User: How does a binder grip a surface where acidic side chains lie right beside exposed hydrophobic ones? The target is phosphoenolpyruvate synthase from Vibrio, possibly a single domain, and the design is an 89-residue minibinder.

Target: MNQNSSSSLHPSLNIGEFLPKLDTEFEGSHLFVSLSELILEHVFYHPAYMESKEPLDEVEAASINAILGGLDVETHFVSTLTNQILSAVKPNHTVVRVSLSGADSDSFSSLLGGNVDLQETNPALGVRGVSRFAAQPFNRQFALECKVIKVLQAQDCNVEIVVPFVRGLSDAAKIIDLLAEQGLPRGLNGLKVLYTVDVPAGALLSERLLHYFDGVVVNLENLAQFTLGIDRLSEELEYLFDPQSDAVIQLIEQVVKSAHGSNKPVVVCSNALEQYARIQESVTDYDNVDAVVTL

Starting binder: GDVAEKDIKQQFTVKLSDNGALVVSKLYSGDFAVRHFRDGKALYSDQHTYEVIKRFITIVYEAARNMGYKKLESWAKRLLDGAEALYNS

Predicted complex (target, then binder):
Amino acid sequence: MNQNSSSSLHPSLNIGEFLPKLDTEFEGSHLFVSLSELILEHVFYHPAYMESKEPLDEVEAASINAILGGLDVETHFVSTLTNQILSAVKPNHTVVRVSLSGADSDSFSSLLGGNVDLQETNPALGVRGVSRFAAQPFNRQFALECKVIKVLQAQDCNVEIVVPFVRGLSDAAKIIDLLAEQGLPRGLNGLKVLYTVDVPAGALLSERLLHYFDGVVVNLENLAQFTLGIDRLSEELEYLFDPQSDAVIQLIEQVVKSAHGSNKPVVVCSNALEQYARIQESVTDYDNVDAVVTL
Amino acid sequence: GDVAEKDIKQQFTVKLSDNGALVVSKLYSGDFAVRHFRDGKALYSDQHTYEVIKRFITIVYEAARNMGYKKLESWAKRLLDGAEALYNS
């Protein structure tokens, strides 16, 4: 019987570290960064706030100006995020995987200046990930996040890009073009670009999607939410939310099989991974599966 | 999204004007939220752990002080003290 603090995590998983830092510290050879969560925890303003059609409230504008501290948005946004990332990178981190913003419009609309964001009936199903990166005014945020990646490359950081919320092959083609336009073409100087399975389509199409990408990340809670048709935040439906259901596991198994057949990495991300022994056993049928406990 | 009233355990209000307020709330979840109200509507609503909410308010307070934004400095200081009082209660 295993009694230590990590006893519920399968020993074959290569556990990584997460940024923003969790209360429970994990040590590992890779770092996974959520730009969405760093924006929410360290930037506090919507990076496209200047594109709002409505004037900001006087107090809101003063708060943003105070946070900027005399810097323009580009300088402050990029330096704030790169400083957080570089301070977290350790010599033993063989790779730093940076996920571009995958949060929905509801999350970003809560920030200072957030009224620039979309007011969507169903934000979880809405404009997020690739569709957001392609859309005005959020393409400005995408460009700033790409500048974060470029600063990391300039600092000799072994950075890989993770593309959130890929819904199909047209998204895959689009994001590769968008990244190339930002000076981040897949393969340039060995640059690797992974995608995240957030929806069943990303799992079902994984063999074909992996022609466009160098690996795959599984966002377990999003995959479960969209596979089961359950809002993961619903108190009323909480008793039905089961990431270890047969449907979800079948999709995960397809993704892992596709990735290993292509000799490409898999990263399993979950905010409660230690609770999911069945999932952990399923993915560790293959060697060298990475995993990250997230927010 | 805005914080639902049913989720609020206790809160502290800094009145800005007849129709404006900054509110910091302690939620039943243990999280905190800062909201800015104008004419009864929340202009923004930042919900997170106490440490993140404290960081937000502290940055605004210190920067307002350094830039000479006297009203914002005073409001942020009161909000920060209120948040601490809620956290310790």
């Amino acid at each position: 019987m295993n009694q230590n603090s990590s006893s519920s995590l399968h020993p074959s998983l290569n556990i990584g570290e997460f940024l923003p830092k969790l209360d429970t510290e994990f040590e590992g050879s890779h770092l996974f960064v959520s730009l969405s969560e760093l924006i929410l925890e360290h930037v506090f303003y919507h990076p496209a706030y200047m594109e709002s059609k409505e004037p900001l409230d006087e107090v809101e504008a003063a708060s943003i100006n105070a946070i900027l501290g005399g810097l323009d948005v580009e300088t402050h946004f990029v330096s704030t995020l790169t400083n957080q990332i570089l301070s977290a990178v350790k010599p033993n981190h063989t790779v730093v995987r940076v996920s571009l913003s995958g949060a929905d419009s509801d999350s970003f609309s809560s920030l200072l200046g957030g009224n620039v964001d979309l007011q969507e009936t169903n934000p979880a199903l809405g404009v997020r990930g690739v569709s957001r990166f392609a859309a005005q005014p959020f393409n400005r945020q995408f460009a700033l996040e790409c500048k974060v990646i470029k600063v990391l490359q300039a600092q000799d950081c072994n950075v890989e890009i993770v593309v959130p919320f890929v819904r199909g092959l047209s998204d895959a083609a689009k994001i590769i073009d968008l990244l190339a336009e930002q000076g981040l073409p897949r393969g340039l100087n060995g640059l690797k670009v992974l995608y995240t399975v957030d929806v069943p389509a990303g799992a079902l199409l994984s063999e074909r999607l992996l022609h466009y990408f160098d690996g795959v990340v599984v966002n377990l809670e999003n995959l479960a939410q969209f596979t089961l048709g359950i809002d993961r935040l619903s108190e009323e439906l909480e008793y039905l939310f089961d990431p270890q259901s047969d449907a979800v596991i079948q999709l995960i198994e397809q993704v892992v099989k596709s990735a290993h057949g292509s000799n490409k990495p898999v990263v399993v991300c979950s905010n409660a991974l230690e609770q999911y022994a069945r999932i952990q056993e399923s993915v560790t049928d293959y060697d060298n599966v990475d995993a990250v406990v997230t927010l | 999204g805005d914080v639902a009233e049913k989720d609020i355990k206790q809160q502290f209000t800094v009145k800005l004007s007849d129709n404006g307020a900054l509110v910091v709330s302690k939620l039943y979840s243990g999280d905190f939220a800062v909201r800015h109200f104008r004419d009864g509507k929340a202009l923004y609503s930042d919900q997170h752990t106490y440490e993140v909410i404290k960081r937000f308010i502290t940055i605004v307070y210190e920067a307002a002080r350094n830039m000479g934004y006297k009203k914002l400095e005073s409001w942020a200081k009161r909000l920060l003290d209120g948040a601490e009082a809620l956290y310790n209660s």

Reply: It has to cover the greasy patches while leaving the charges with water or a polar partner. All structures and binding outcomes here are computed, not measured.

User: The first step swaps H to V at position 36, in strand 3, where histidine rests against target D57 and V59. True or false: this variant and the start bind about equally?

Reply: False; predicted binding is far worse. No reliable bound arrangement emerges, so contacts cannot explain it, though valine may be too short. H36 stays.

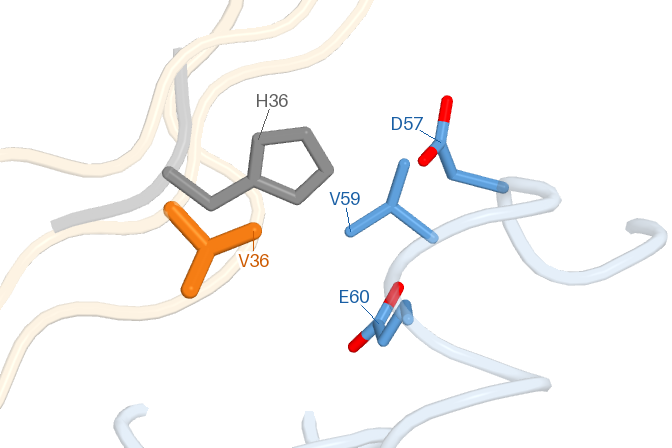
H to V at position 36, overlaid on the earlier pose, with the old side chain gray, the new one orange and target D57, V59 and E60 blue. Throughout, dashed lines are the polar contacts of just the one model drawn; some don't hold up in repeat predictions, and the text doesn't count them.

User: Binder L16, in strand 1, touches target V59. With L to V at position 16, does the binder become less sticky?

Reply: No, it is predicted to be much stickier, and becomes the best design so far. V16 has no lasting target contact, but binder H36 gains a hydrogen bond to target E60, and binder R38 a salt bridge to target E58. The smaller residue may let the sheet settle closer.

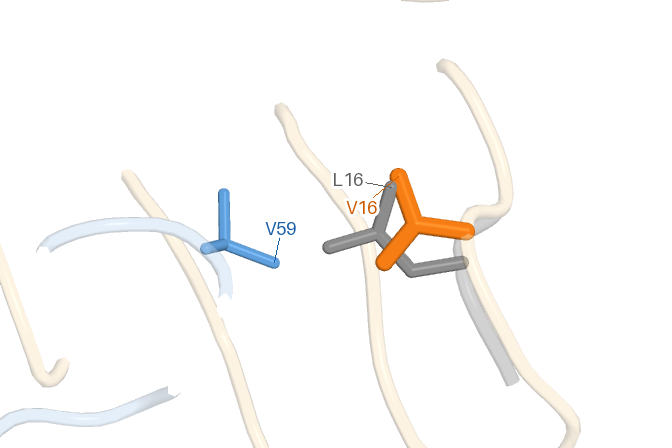
L to V at position 16, with target V59.

User: Binder R55, in helix 1, hydrogen-bonds to the target's E41 backbone and leans on its H42 and F44. Does R to M at position 55 do anything to binding?

Reply: Yes, it greatly weakens predicted binding. Methionine only grazes target E41 and F44, and its side chain cannot donate that hydrogen bond, a likely cause. The contacts gained with V16 also disappear.

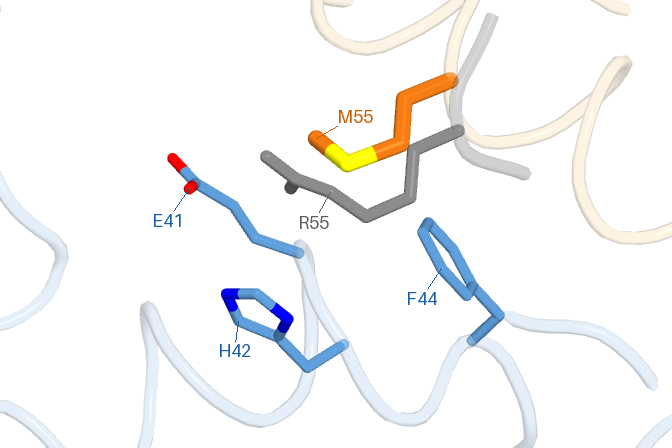
R to M at position 55, with target E41, H42 and F44.

User: Is replacing that same arginine, R to I at position 55, harmful or helpful?

Reply: Very harmful, in the prediction. Isoleucine makes no persistent target contact, probably because it lacks arginine's reach as well as its polar tip.

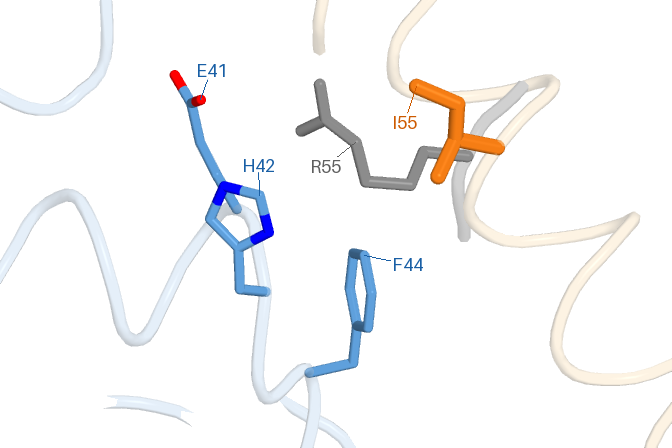
R to I at position 55, with target E41, H42 and F44.

User: Evaluate the effect of R to Y at position 55 on affinity.

Reply: Predicted affinity falls sharply. Tyrosine reaches target F44 but loses H42 and the bond to the E41 backbone. Together these swaps suggest that hydrophobic contact cannot replace arginine's hydrogen bond, and R55 stays.

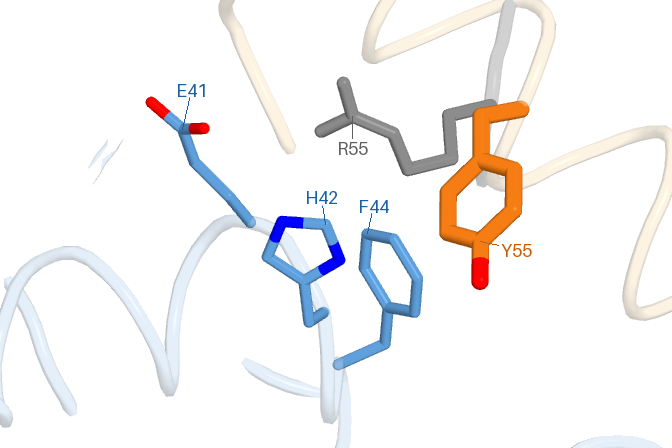
R to Y at position 55, with target E41, H42 and F44.

User: Binder V52, in helix 1, sits against target E41 and F44. True or false: V to I at position 52 binds about as well as the best design so far?

Reply: False; modelled binding is worse. Isoleucine touches the same residues, but the binder's links to target E58 and E60 are lost. The extra methyl group may nudge the binder out of place.

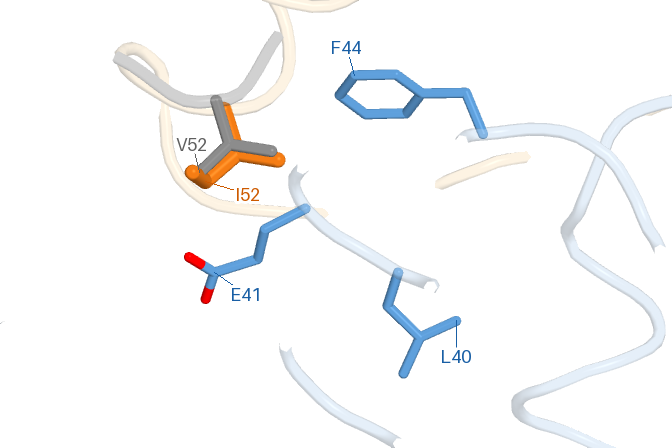
V to I at position 52, with target L40, E41 and F44.

User: Binder Y44, in strand 4, contacts target E60, L111 and L112. Does Y to F at position 44 make the binder less sticky?

Reply: Yes, it is predicted to be less sticky. Phenylalanine keeps both target leucines and meets S110, but leaves E60. The hydroxyl may suit the acidic edge of this hydrophobic patch.

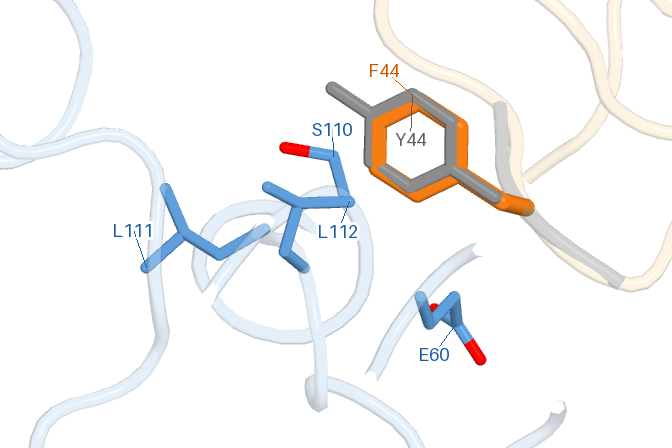
Y to F at position 44, with target E60, S110, L111 and L112.

User: Back at the valine beside target E41 and F44, does V to M at position 52 affect binding at all?

Reply: Yes, computed binding is much weaker. Methionine keeps target E41 but loses F44, and contacts shift across the binder's sheet. A long, flexible chain seems a poor substitute for compact valine.

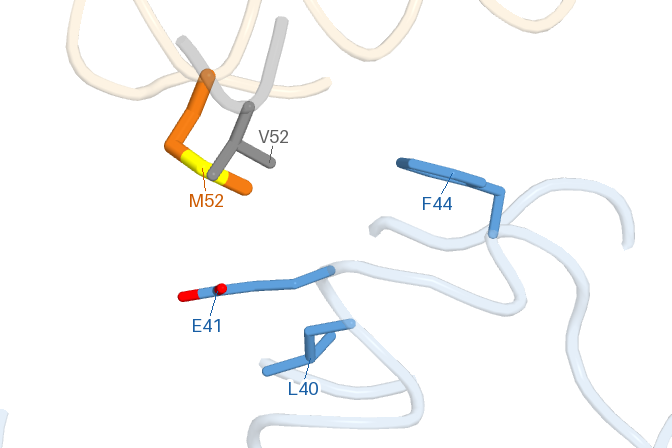
V to M at position 52, with target L40, E41 and F44.

User: Binder H36 now touches target D57 and V59 and hydrogen-bonds to E60. Is H to L at position 36 harmful or helpful?

Reply: Helpful, by prediction, so L36 joins V16 in the best design so far. Leucine keeps target D57 and V59, and binder L22 also meets V59. Better hydrophobic cover there, with more reach than valine offers, probably outweighs the lost E60 bond. That bond is evidently dispensable, so its loss alone may not explain the earlier setbacks.

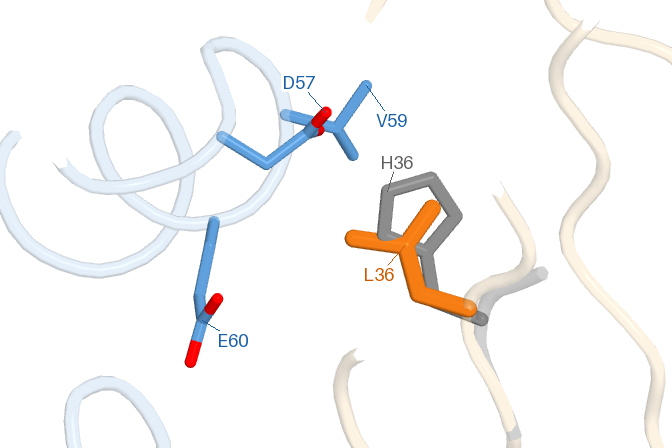
H to L at position 36, with target D57, V59 and E60.

User: Binder V60, in helix 1, only brushes target S63 and I67. Evaluate V to A at position 60.

Reply: Expected affinity drops steeply, and the variant has no dependable placement on the target. Such light contacts don't explain this; valine may support the binder's own fold.

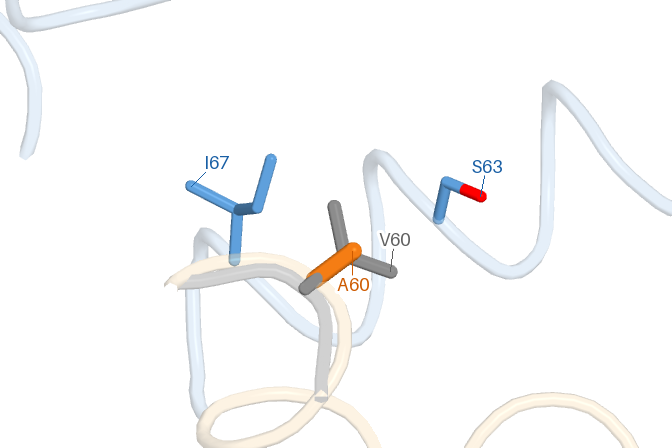
V to A at position 60, overlaid on the earlier pose, with target S63 and I67.

User: Take V to Q at position 52, again beside target E41 and F44. True or false: it binds about as well as the best design so far?

Reply: False; it is predicted to bind far worse. Glutamine retains target E41, but both it and binder R55 lose target F44. Every replacement tried here is larger than valine, suggesting that space is tight.

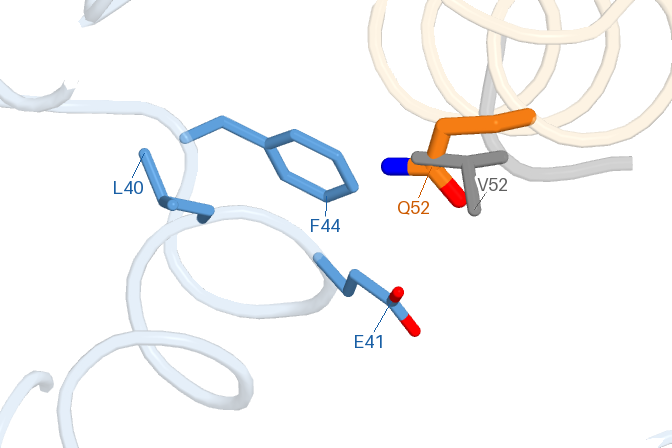
V to Q at position 52, with target L40, E41 and F44.

User: Binder R38, in strand 3, forms salt bridges with target D57 and E58. With R to A at position 38, is the binder less sticky?

Reply: Yes, less sticky as modelled. Alanine scarcely reaches target D57, and the loss of charge pairing is the likely cost.

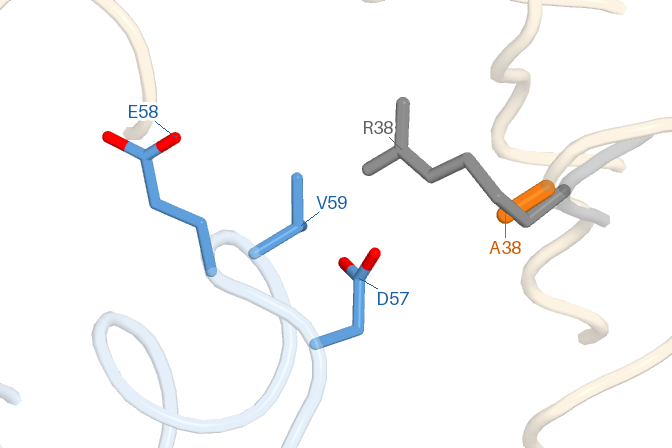
R to A at position 38, with target D57, E58 and V59.

User: Binder A63, in helix 1, lies against target A66. Does A to I at position 63 change binding?

Reply: Yes, it weakens predicted binding. Isoleucine adds contact with target I67, but binder M67 loses target A66 and binder Y69 loses target N65. The added bulk may prop those neighbours away.

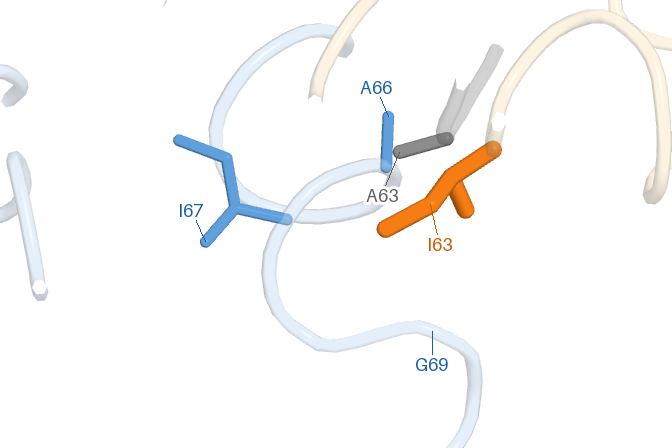
A to I at position 63, with target A66, I67 and G69.

User: Binder G1, in a loop, hydrogen-bonds through its backbone to target D106. Is G to N at position 1 harmful or helpful?

Reply: Neither; the prediction is roughly neutral, and G1 stays. Asparagine bonds to the backbone of target D106, plausibly trading one hydrogen bond for another.

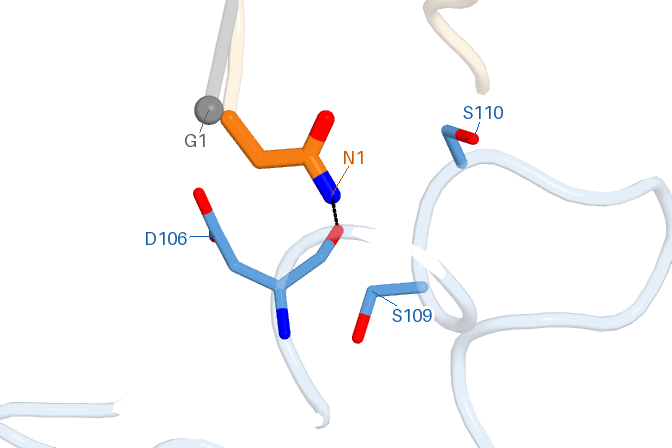
G to N at position 1, with target D106, S109 and S110.

User: Which design is best overall?

Reply: The one carrying L to V at position 16 and H to L at position 36. It is predicted to bind far better than the start, with a confidently modelled interface.

Final binder: GDVAEKDIKQQFTVKVSDNGALVVSKLYSGDFAVRLFRDGKALYSDQHTYEVIKRFITIVYEAARNMGYKKLESWAKRLLDGAEALYNS

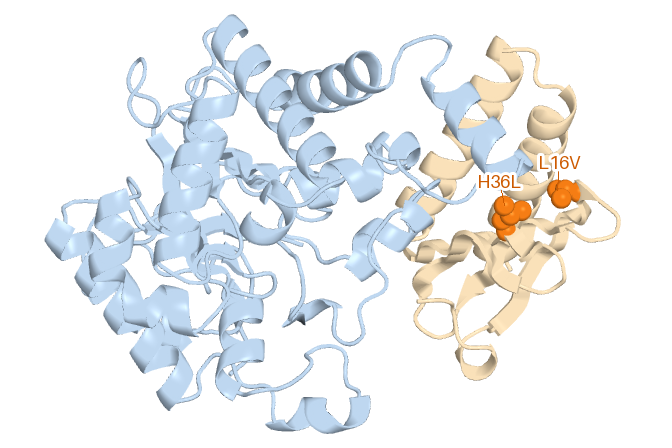
The final complex, with the target pale blue, the binder pale orange and the changed side chains as orange spheres.

User: What does this target want from a binder?

Reply: The predictions favor well-fitted hydrophobic contacts flanked by arginines. Around target V59, they favor leucine at binder position 36 and the smaller valine at 16, with binder R38 pairing with target D57 and E58. Around target E41 and F44, they favor the binder's compact V52 and long, hydrogen-bonding R55. Binder Y44 suits target L111 and L112, and small binder A63 suits target A66, while position 1 accepts glycine or asparagine.

They argue against replacing either arginine, enlarging binder positions 52 or 63, removing the hydroxyl at 44, or shrinking 36 to valine or 60 to alanine.